Client: The target is a protein adenylyltransferase, and its site spans helices, loops and strands. The binder is an antibody Fv, numbered sequentially along each chain.

Target: MEDMNKIIKILEEHMEELKKKYHVKELRLFGSFVRGEQRKKSDVDVLVEFEQPIGFFKFLELEEYLSKLLGIRVDLVSKKALKPRIGKHILKEAVRI

Starting design: VH: EVQLQESGAELVRPGTSVKMSCKAAGYTFTKSATGWVKQRPGHGLEWIGDILEPIFSTNYNEKFKGKATLTADTSSSTAYMQLSSLTSEDSALYYCARMEREYKTFRIYWGQGTLVTVSA VL: DIVMTQSPASLSASVGETVTITCRASENIGSYLTWYQQKQGKSPQLLVYNANTLAEGVPSRFSGSGSGTQFSLKINSLQPEDFGSYYCQHYANDPPTFGTGTKLEIK

Predicted complex (target, then binder):
Amino acid sequence: MEDMNKIIKILEEHMEELKKKYHVKELRLFGSFVRGEQRKKSDVDVLVEFEQPIGFFKFLELEEYLSKLLGIRVDLVSKKALKPRIGKHILKEAVRI
Amino acid sequence: EVQLQESGAELVRPGTSVKMSCKAAGYTFTKSATGWVKQRPGHGLEWIGDILEPIFSTNYNEKFKGKATLTADTSSSTAYMQLSSLTSEDSALYYCARMEREYKTFRIYWGQGTLVTVSA
Amino acid sequence: DIVMTQSPASLSASVGETVTITCRASENIGSYLTWYQQKQGKSPQLLVYNANTLAEGVPSRFSGSGSGTQFSLKINSLQPEDFGSYYCQHYANDPPTFGTGTKLEIK
Repeated sequence: MEDMNKIIKILEEHMEELKKKYHVKELRLFGSFVRGEQRKKSDVDVLVEFEQPIGFFKFLELEEYLSKLLGIRVDLVSKKALKPRIGKHILKEAVRI
Repeated sequence: EVQLQESGAELVRPGTSVKMSCKAAGYTFTKSATGWVKQRPGHGLEWIGDILEPIFSTNYNEKFKGKATLTADTSSSTAYMQLSSLTSEDSALYYCARMEREYKTFRIYWGQGTLVTVSA
Repeated sequence: DIVMTQSPASLSASVGETVTITCRASENIGSYLTWYQQKQGKSPQLLVYNANTLAEGVPSRFSGSGSGTQFSLKINSLQPEDFGSYYCQHYANDPPTFGTGTKLEIK
């Protein structure tokens, strides 16, 4: 819980750069950190929605940027990549930034 | 094991179009894209663009906007590139590359290349 | 566009030797650089990404280094299968351009 709050605060503080440079519309946290099941080496699962098309290299750069920003490995998932059934579960637990 | 099969060589006339394909056999990952690369003797390698699957987000090298059009069909695991208004400058070997990012690994699988020859 | 210049353009070496290939970017690209190997008549193959991370399955005799504008690929104890062409590519901005290439030939 406290770790998740630190992550949210850092992401909120950088949201304007994320929107401007990476065309991020919205970020959400999901997975083990949201469920309180994280281990010491767990990745942070981040769900992203973009305002406009983004290429593979920019997506990879964003994932790396978020990892460096948080000091924790980030597993970046595009909202549009979610399969319908699994996506419903992820969206129910996801915490909006 | 992922294998890419590109469509066969093309001998075509100037002013026409060609559409080549890149079919993946094997697994599809959520963080993948198909990129396209042009190779000519004396000009090295040129990145044409990529299509980020499954969201169909495309990103083009500005040099190839209007020349190349990238599409994909996820149901058949096939990516396509169409080259329009062909000239002799478009004669080259064209590679597709499937790029996948998973946890601690970054993998690129390359097709065998599609040779396009534009001849008057 | 960011121009990537490789040096040397060609290099002759014997099996067992250690060689270094360099790549210079026309502007700062951080660590967003890949190295590829392309053998004659074959597709390129990924060797290194993020400047110094070996791709899966690449022998440890390969290593990448550098940041900013200067990068190197080092090959220790050359093996017969290492001869071919080597390319760097940046992915710091669009387009992700390739280097000019280095041909490594057996002496």

Consultant: The site includes hydrophobic target residues Phe56, Phe57, Phe59 and Leu60, along with charged Glu63, Arg73, Asp75 and Lys80. The structures and binding effects, however plausible, are computed rather than measured.

Client: What does VH Met99Asp in CDR-H3 do?

Consultant: It is predicted to bind worse, so the starting design stays. Methionine lies against target Phe56 and Phe57, and the variant cannot be placed reliably. A short, charged side chain probably suits those rings poorly.

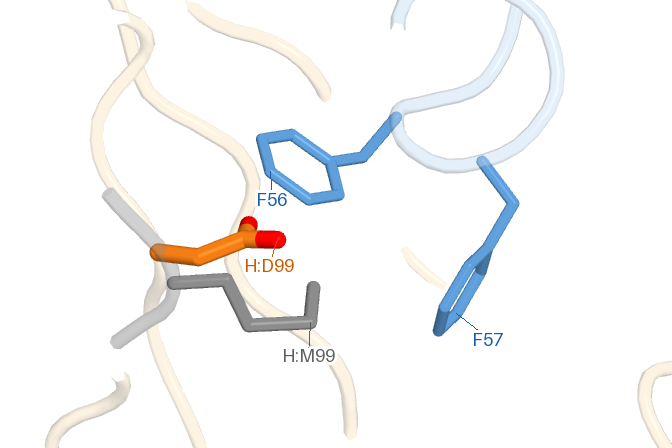
VH Met99Asp is overlaid on the earlier pose, with the old side chain gray, the new one orange and target Phe56 and Phe57 blue. The close-ups each come from a single predicted structure, whose polar contacts are dashed; a bond that most other predictions lack is treated as absent in the text.

Client: And VH Leu52Ile in CDR-H2 with VH Tyr103Ser in CDR-H3?

Consultant: This pair is predicted to bind better and becomes the best design so far. Leucine meets target Phe56 and Phe59, while isoleucine, branched nearer the backbone, meets Gly55 and Phe56. Serine gives up tyrosine's contacts with target Asp43 and Arg73. These changes don't explain the gain, and neither substitution can be credited alone.

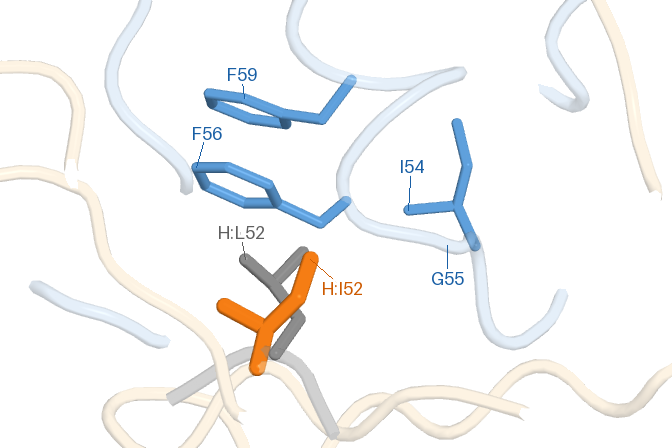
VH Leu52Ile is shown with target Gly55, Phe56 and Phe59.

Client: What about VH Ser32Ala and Ala33Ile in CDR-H1, plus VH Ile52Thr?

Consultant: The variant is predicted to bind far worse and is dropped. All three original residues touch target Phe56, the serine only lightly, and no dependable pose remains. Added bulk at 33 or polarity at 52 may disturb the fit around that ring.

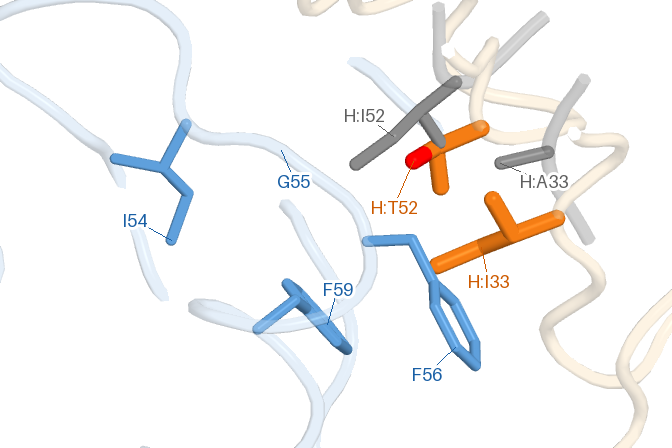
VH Ile52Thr and Ala33Ile appear beside target Gly55, Phe56 and Phe59.

Client: How does VH Ile52Ser fare alone?

Consultant: It is predicted to bind better and is carried forward. The small serine has no stable contact, and VH Asp50 loses its hydrogen bond to the target Phe56 backbone. However, VH Phe56 takes over isoleucine's contacts with target Gly55 and Phe56, and VH Lys31 gains target Phe59. Rearranged neighbours may account for the gain.

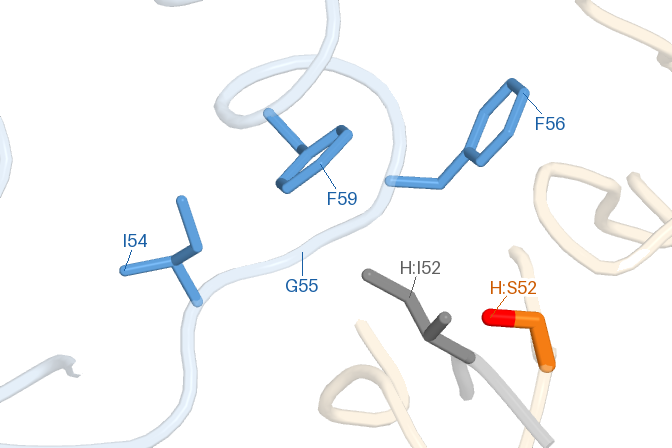
VH Ile52Ser is drawn with target Gly55, Phe56 and Phe59.

Client: What of VH Pro54Leu and Ile55Ser in CDR-H2, with VL Pro96Ile in CDR-L3?

Consultant: Together they are predicted to bind far worse, and none is kept. Beforehand, the VH Pro54 backbone hydrogen-bonds to target Lys80, VH Ile55 touches target Ala81, and VL Pro96 rests on target Phe57. The variant has no trustworthy pose, leaving the cause unclear.

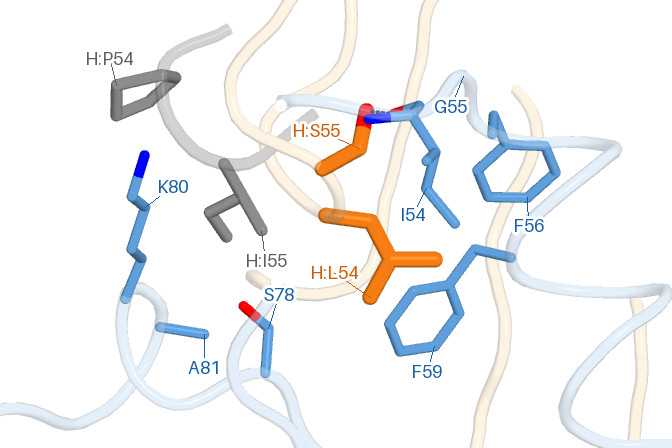
VH Ile55Ser and Pro54Leu are shown with target residues including Ser78, Lys80 and Ala81.

Client: And VH Ser52Ile and Pro54Leu, with VL Tyr32Lys in CDR-L1?

Consultant: This variant is predicted to bind better, making it the best design so far. VH Ile52 now lies against target Phe56 and Phe59. VH Asp50 recovers its hydrogen bond and VH Ile55 regains target Ser78 and Lys80, while VH Phe56 loses its contacts. VH Leu54 only grazes target Lys80, without the earlier hydrogen bond. VL Lys32 just brushes target Glu61, whereas tyrosine touches Glu61 and Glu64. Restored packing may help, as may positive charge near those acids, but their effects can't be separated.

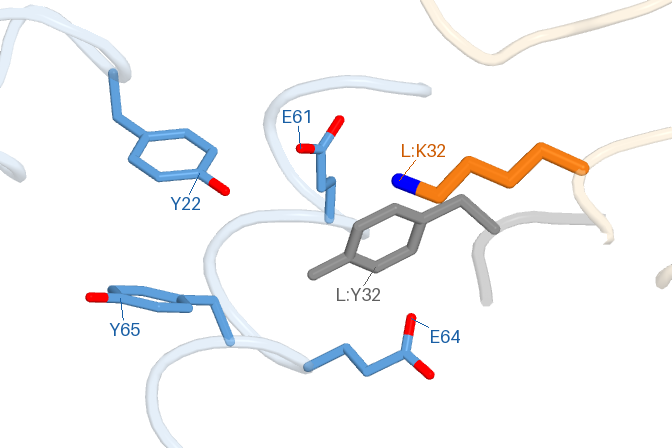
VL Tyr32Lys appears with target Tyr22, Glu61, Glu64 and Tyr65.

Client: What happens with VH Ile55Ser and, in CDR-L3, VL Ala92Tyr?

Consultant: Predicted binding is far worse, so the pair is set aside. Serine keeps target Lys80 and Ala81 but loses Ser78, and offers less nonpolar surface than isoleucine. Either residue at VL 92 scarcely reaches target Glu61.

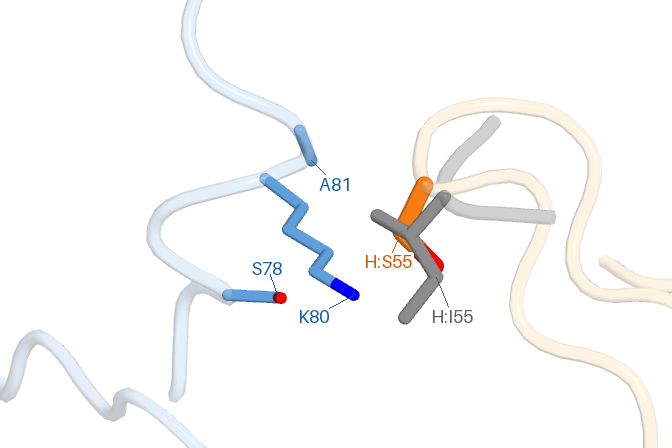
VH Ile55Ser is shown beside target Ser78, Lys80 and Ala81.

Client: And VL Pro96Ile by itself?

Consultant: It is predicted to bind about the same and isn't adopted. Both nonpolar side chains sit against target Phe57, which apparently accepts either.

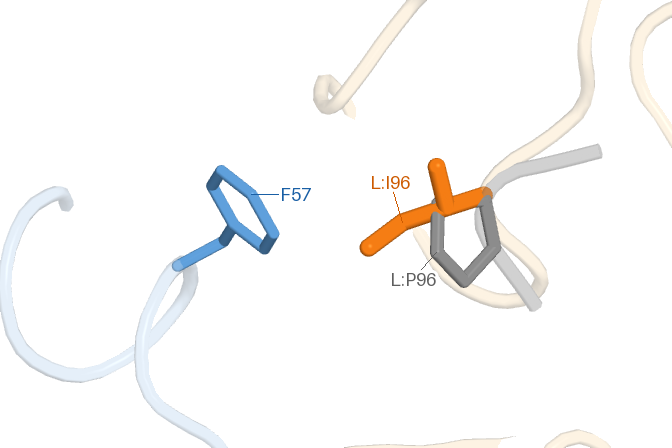
VL Pro96Ile is drawn with target Phe57.

Client: What about VH Ile55Leu and Thr58Pro in CDR-H2, with VH Arg101Asn in CDR-H3?

Consultant: That combination is predicted to bind worse and is dropped. Leucine keeps isoleucine's partners, and proline, like threonine, only skims target Pro53. Asparagine still touches target Leu60 but loses arginine's salt bridge to target Glu63. The missing charge is a plausible cause, though proline could also strain the backbone.

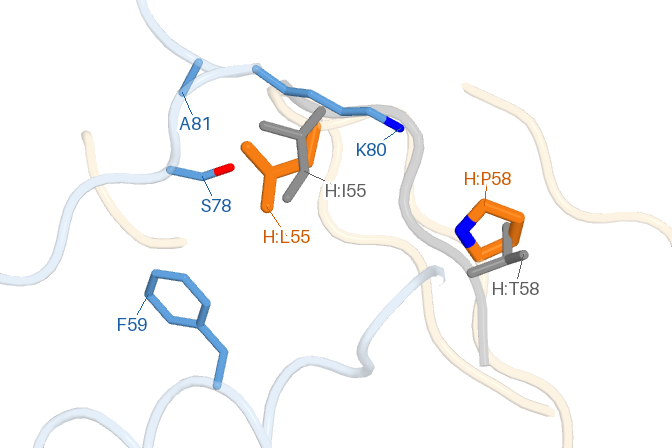
VH Ile55Leu and Thr58Pro appear with target Phe59, Ser78, Lys80 and Ala81.

Client: How do VL Ala92Tyr and Pro96Ile do together?

Consultant: Predicted binding is essentially unchanged, and neither is kept. Isoleucine replaces proline against target Phe57, while tyrosine, despite its size, hardly engages target Glu61 any more than alanine does.

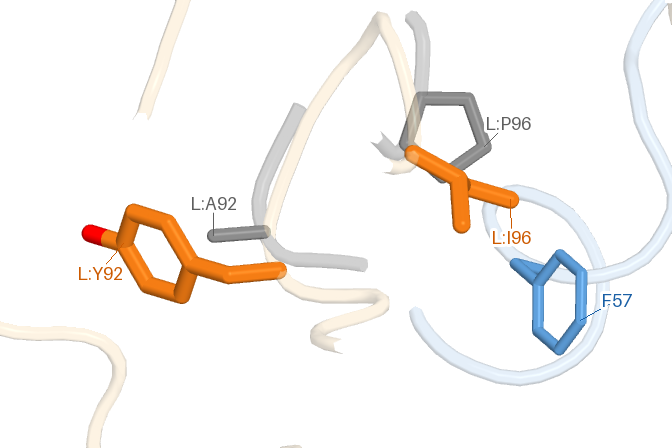
VL Pro96Ile and Ala92Tyr are shown with target Phe57.

Client: And VL Ala92Tyr alone?

Consultant: It is predicted to bind much the same, so the best design so far stands. Contact with target Glu61 stays marginal. This points to VH Ile55Ser as the likely source of the large loss when the two are paired.

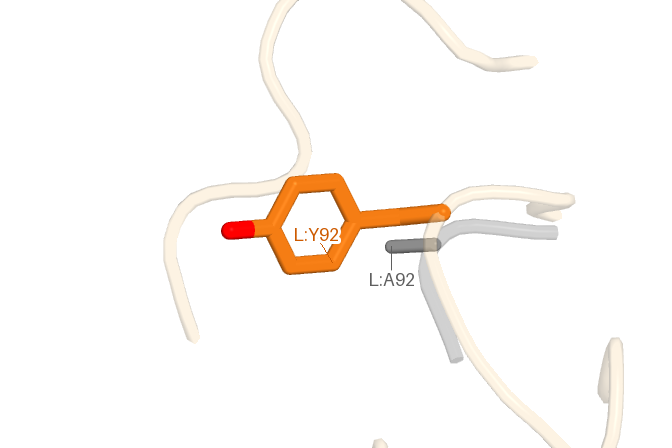
VL Ala92Tyr is shown with no target residue near enough to draw.

Client: What does VH Thr30Ser in CDR-H1 do?

Consultant: The prediction is for similar binding, and threonine stays. Neither residue holds a steady target contact, so removing a methyl group probably matters little.

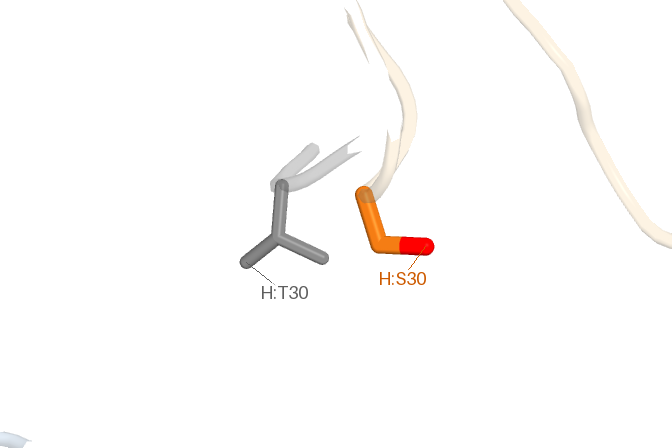
VH Thr30Ser appears without any target residue in drawing range.

Client: And VH Ala33Leu?

Consultant: It is predicted to bind far worse and is rejected. Alanine sits against target Phe56, and with leucine no reliable pose emerges. There seems to be room only for a small side chain, which also fits the earlier variant containing VH Ala33Ile.

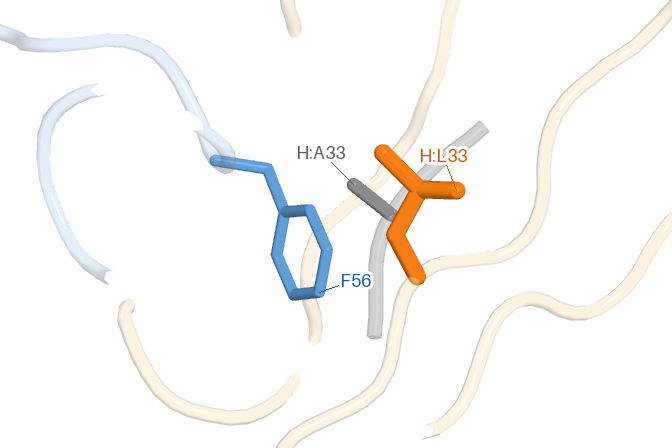
VH Ala33Leu is drawn beside target Phe56.

Client: What about VH Ser32Asp and Ile52Phe, with VL Asp94Tyr in CDR-L3?

Consultant: This set is predicted to bind far worse and is discarded. VH 32 still grazes target Phe56, phenylalanine keeps target Phe56 and Phe59, and VL 94 shifts its faint contact from target Lys58 to Phe57. Nearby, VH Asp50 loses its hydrogen bond and VH Asn59 loses target Gly55. The larger ring may displace CDR-H2, but no substitution is isolated.

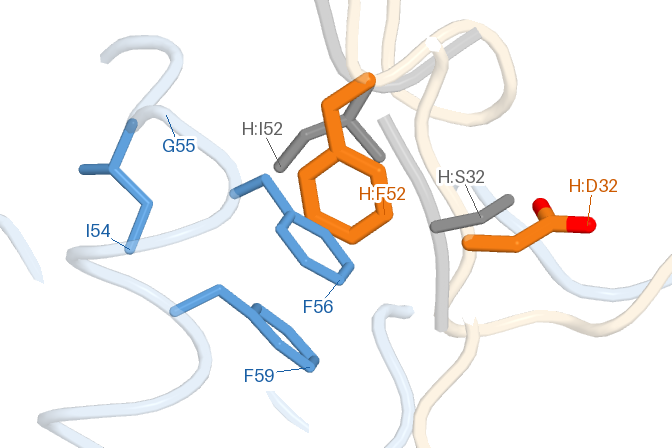
VH Ile52Phe and Ser32Asp are shown with target Gly55, Phe56 and Phe59.

Client: How does VH Lys31Tyr in CDR-H1 fare?

Consultant: It is predicted to bind far worse, so lysine stays. Tyrosine still touches target Phe59 and adds a hydrogen bond to the target Leu76 backbone, but the salt bridges to target Glu63 and Asp75 disappear. This acidic patch appears to need the positive charge.

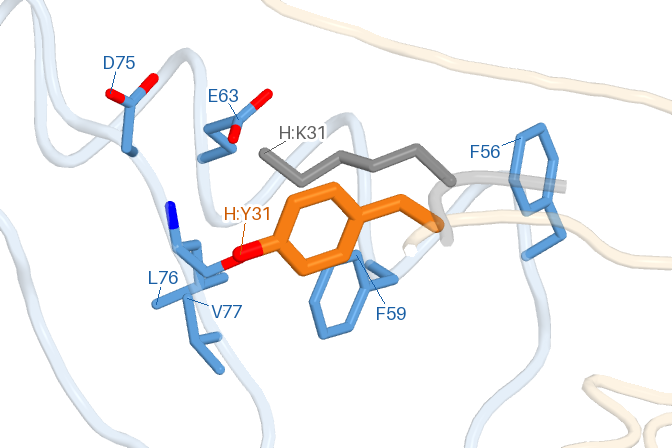
VH Lys31Tyr appears with target residues including Phe59, Glu63, Asp75 and Leu76.

Client: Which design is best overall?

Consultant: The one carrying VH Leu52Ile, Pro54Leu and Tyr103Ser with VL Tyr32Lys. It is predicted to bind far better than the start. Its interface, modelled with moderate confidence, includes a hydrogen bond from VH Ser103 to target Arg73.

Final design: VH: EVQLQESGAELVRPGTSVKMSCKAAGYTFTKSATGWVKQRPGHGLEWIGDIIELIFSTNYNEKFKGKATLTADTSSSTAYMQLSSLTSEDSALYYCARMERESKTFRIYWGQGTLVTVSA VL: DIVMTQSPASLSASVGETVTITCRASENIGSKLTWYQQKQGKSPQLLVYNANTLAEGVPSRFSGSGSGTQFSLKINSLQPEDFGSYYCQHYANDPPTFGTGTKLEIK

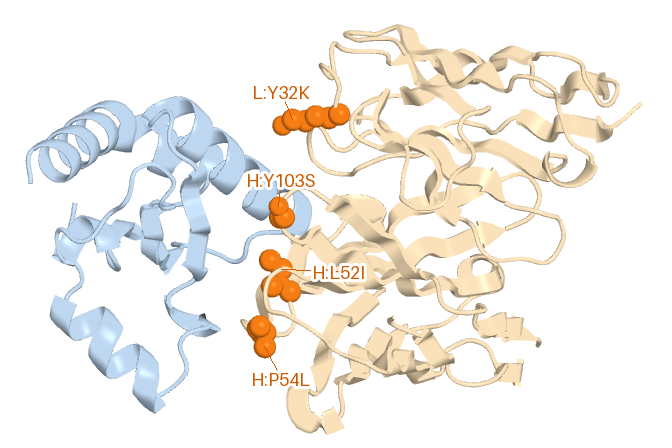
The whole final complex shows the target pale blue, the binder pale orange and the side chains that differ from the start as orange spheres.

Client: So what does this target want from a binder?

Consultant: The predictions favor nonpolar cover for its aromatic rings: small VH Ala33 against target Phe56, VH Met99 across Phe56 and Phe57, and proline or isoleucine at VL 96. VH Trp47 and VL Tyr91 also cover target Phe57, though neither is varied. They favor positive charge at VH 31, and perhaps VH 101, facing the acidic patch, and probably a sizeable aliphatic residue at VH 55. VH 52 seems to depend on its surroundings, since serine beats isoleucine in one setting while the best design has isoleucine. They argue against bulk at VH 33, aspartate at VH 99, serine at VH 55 and losing the VH Lys31 salt bridges.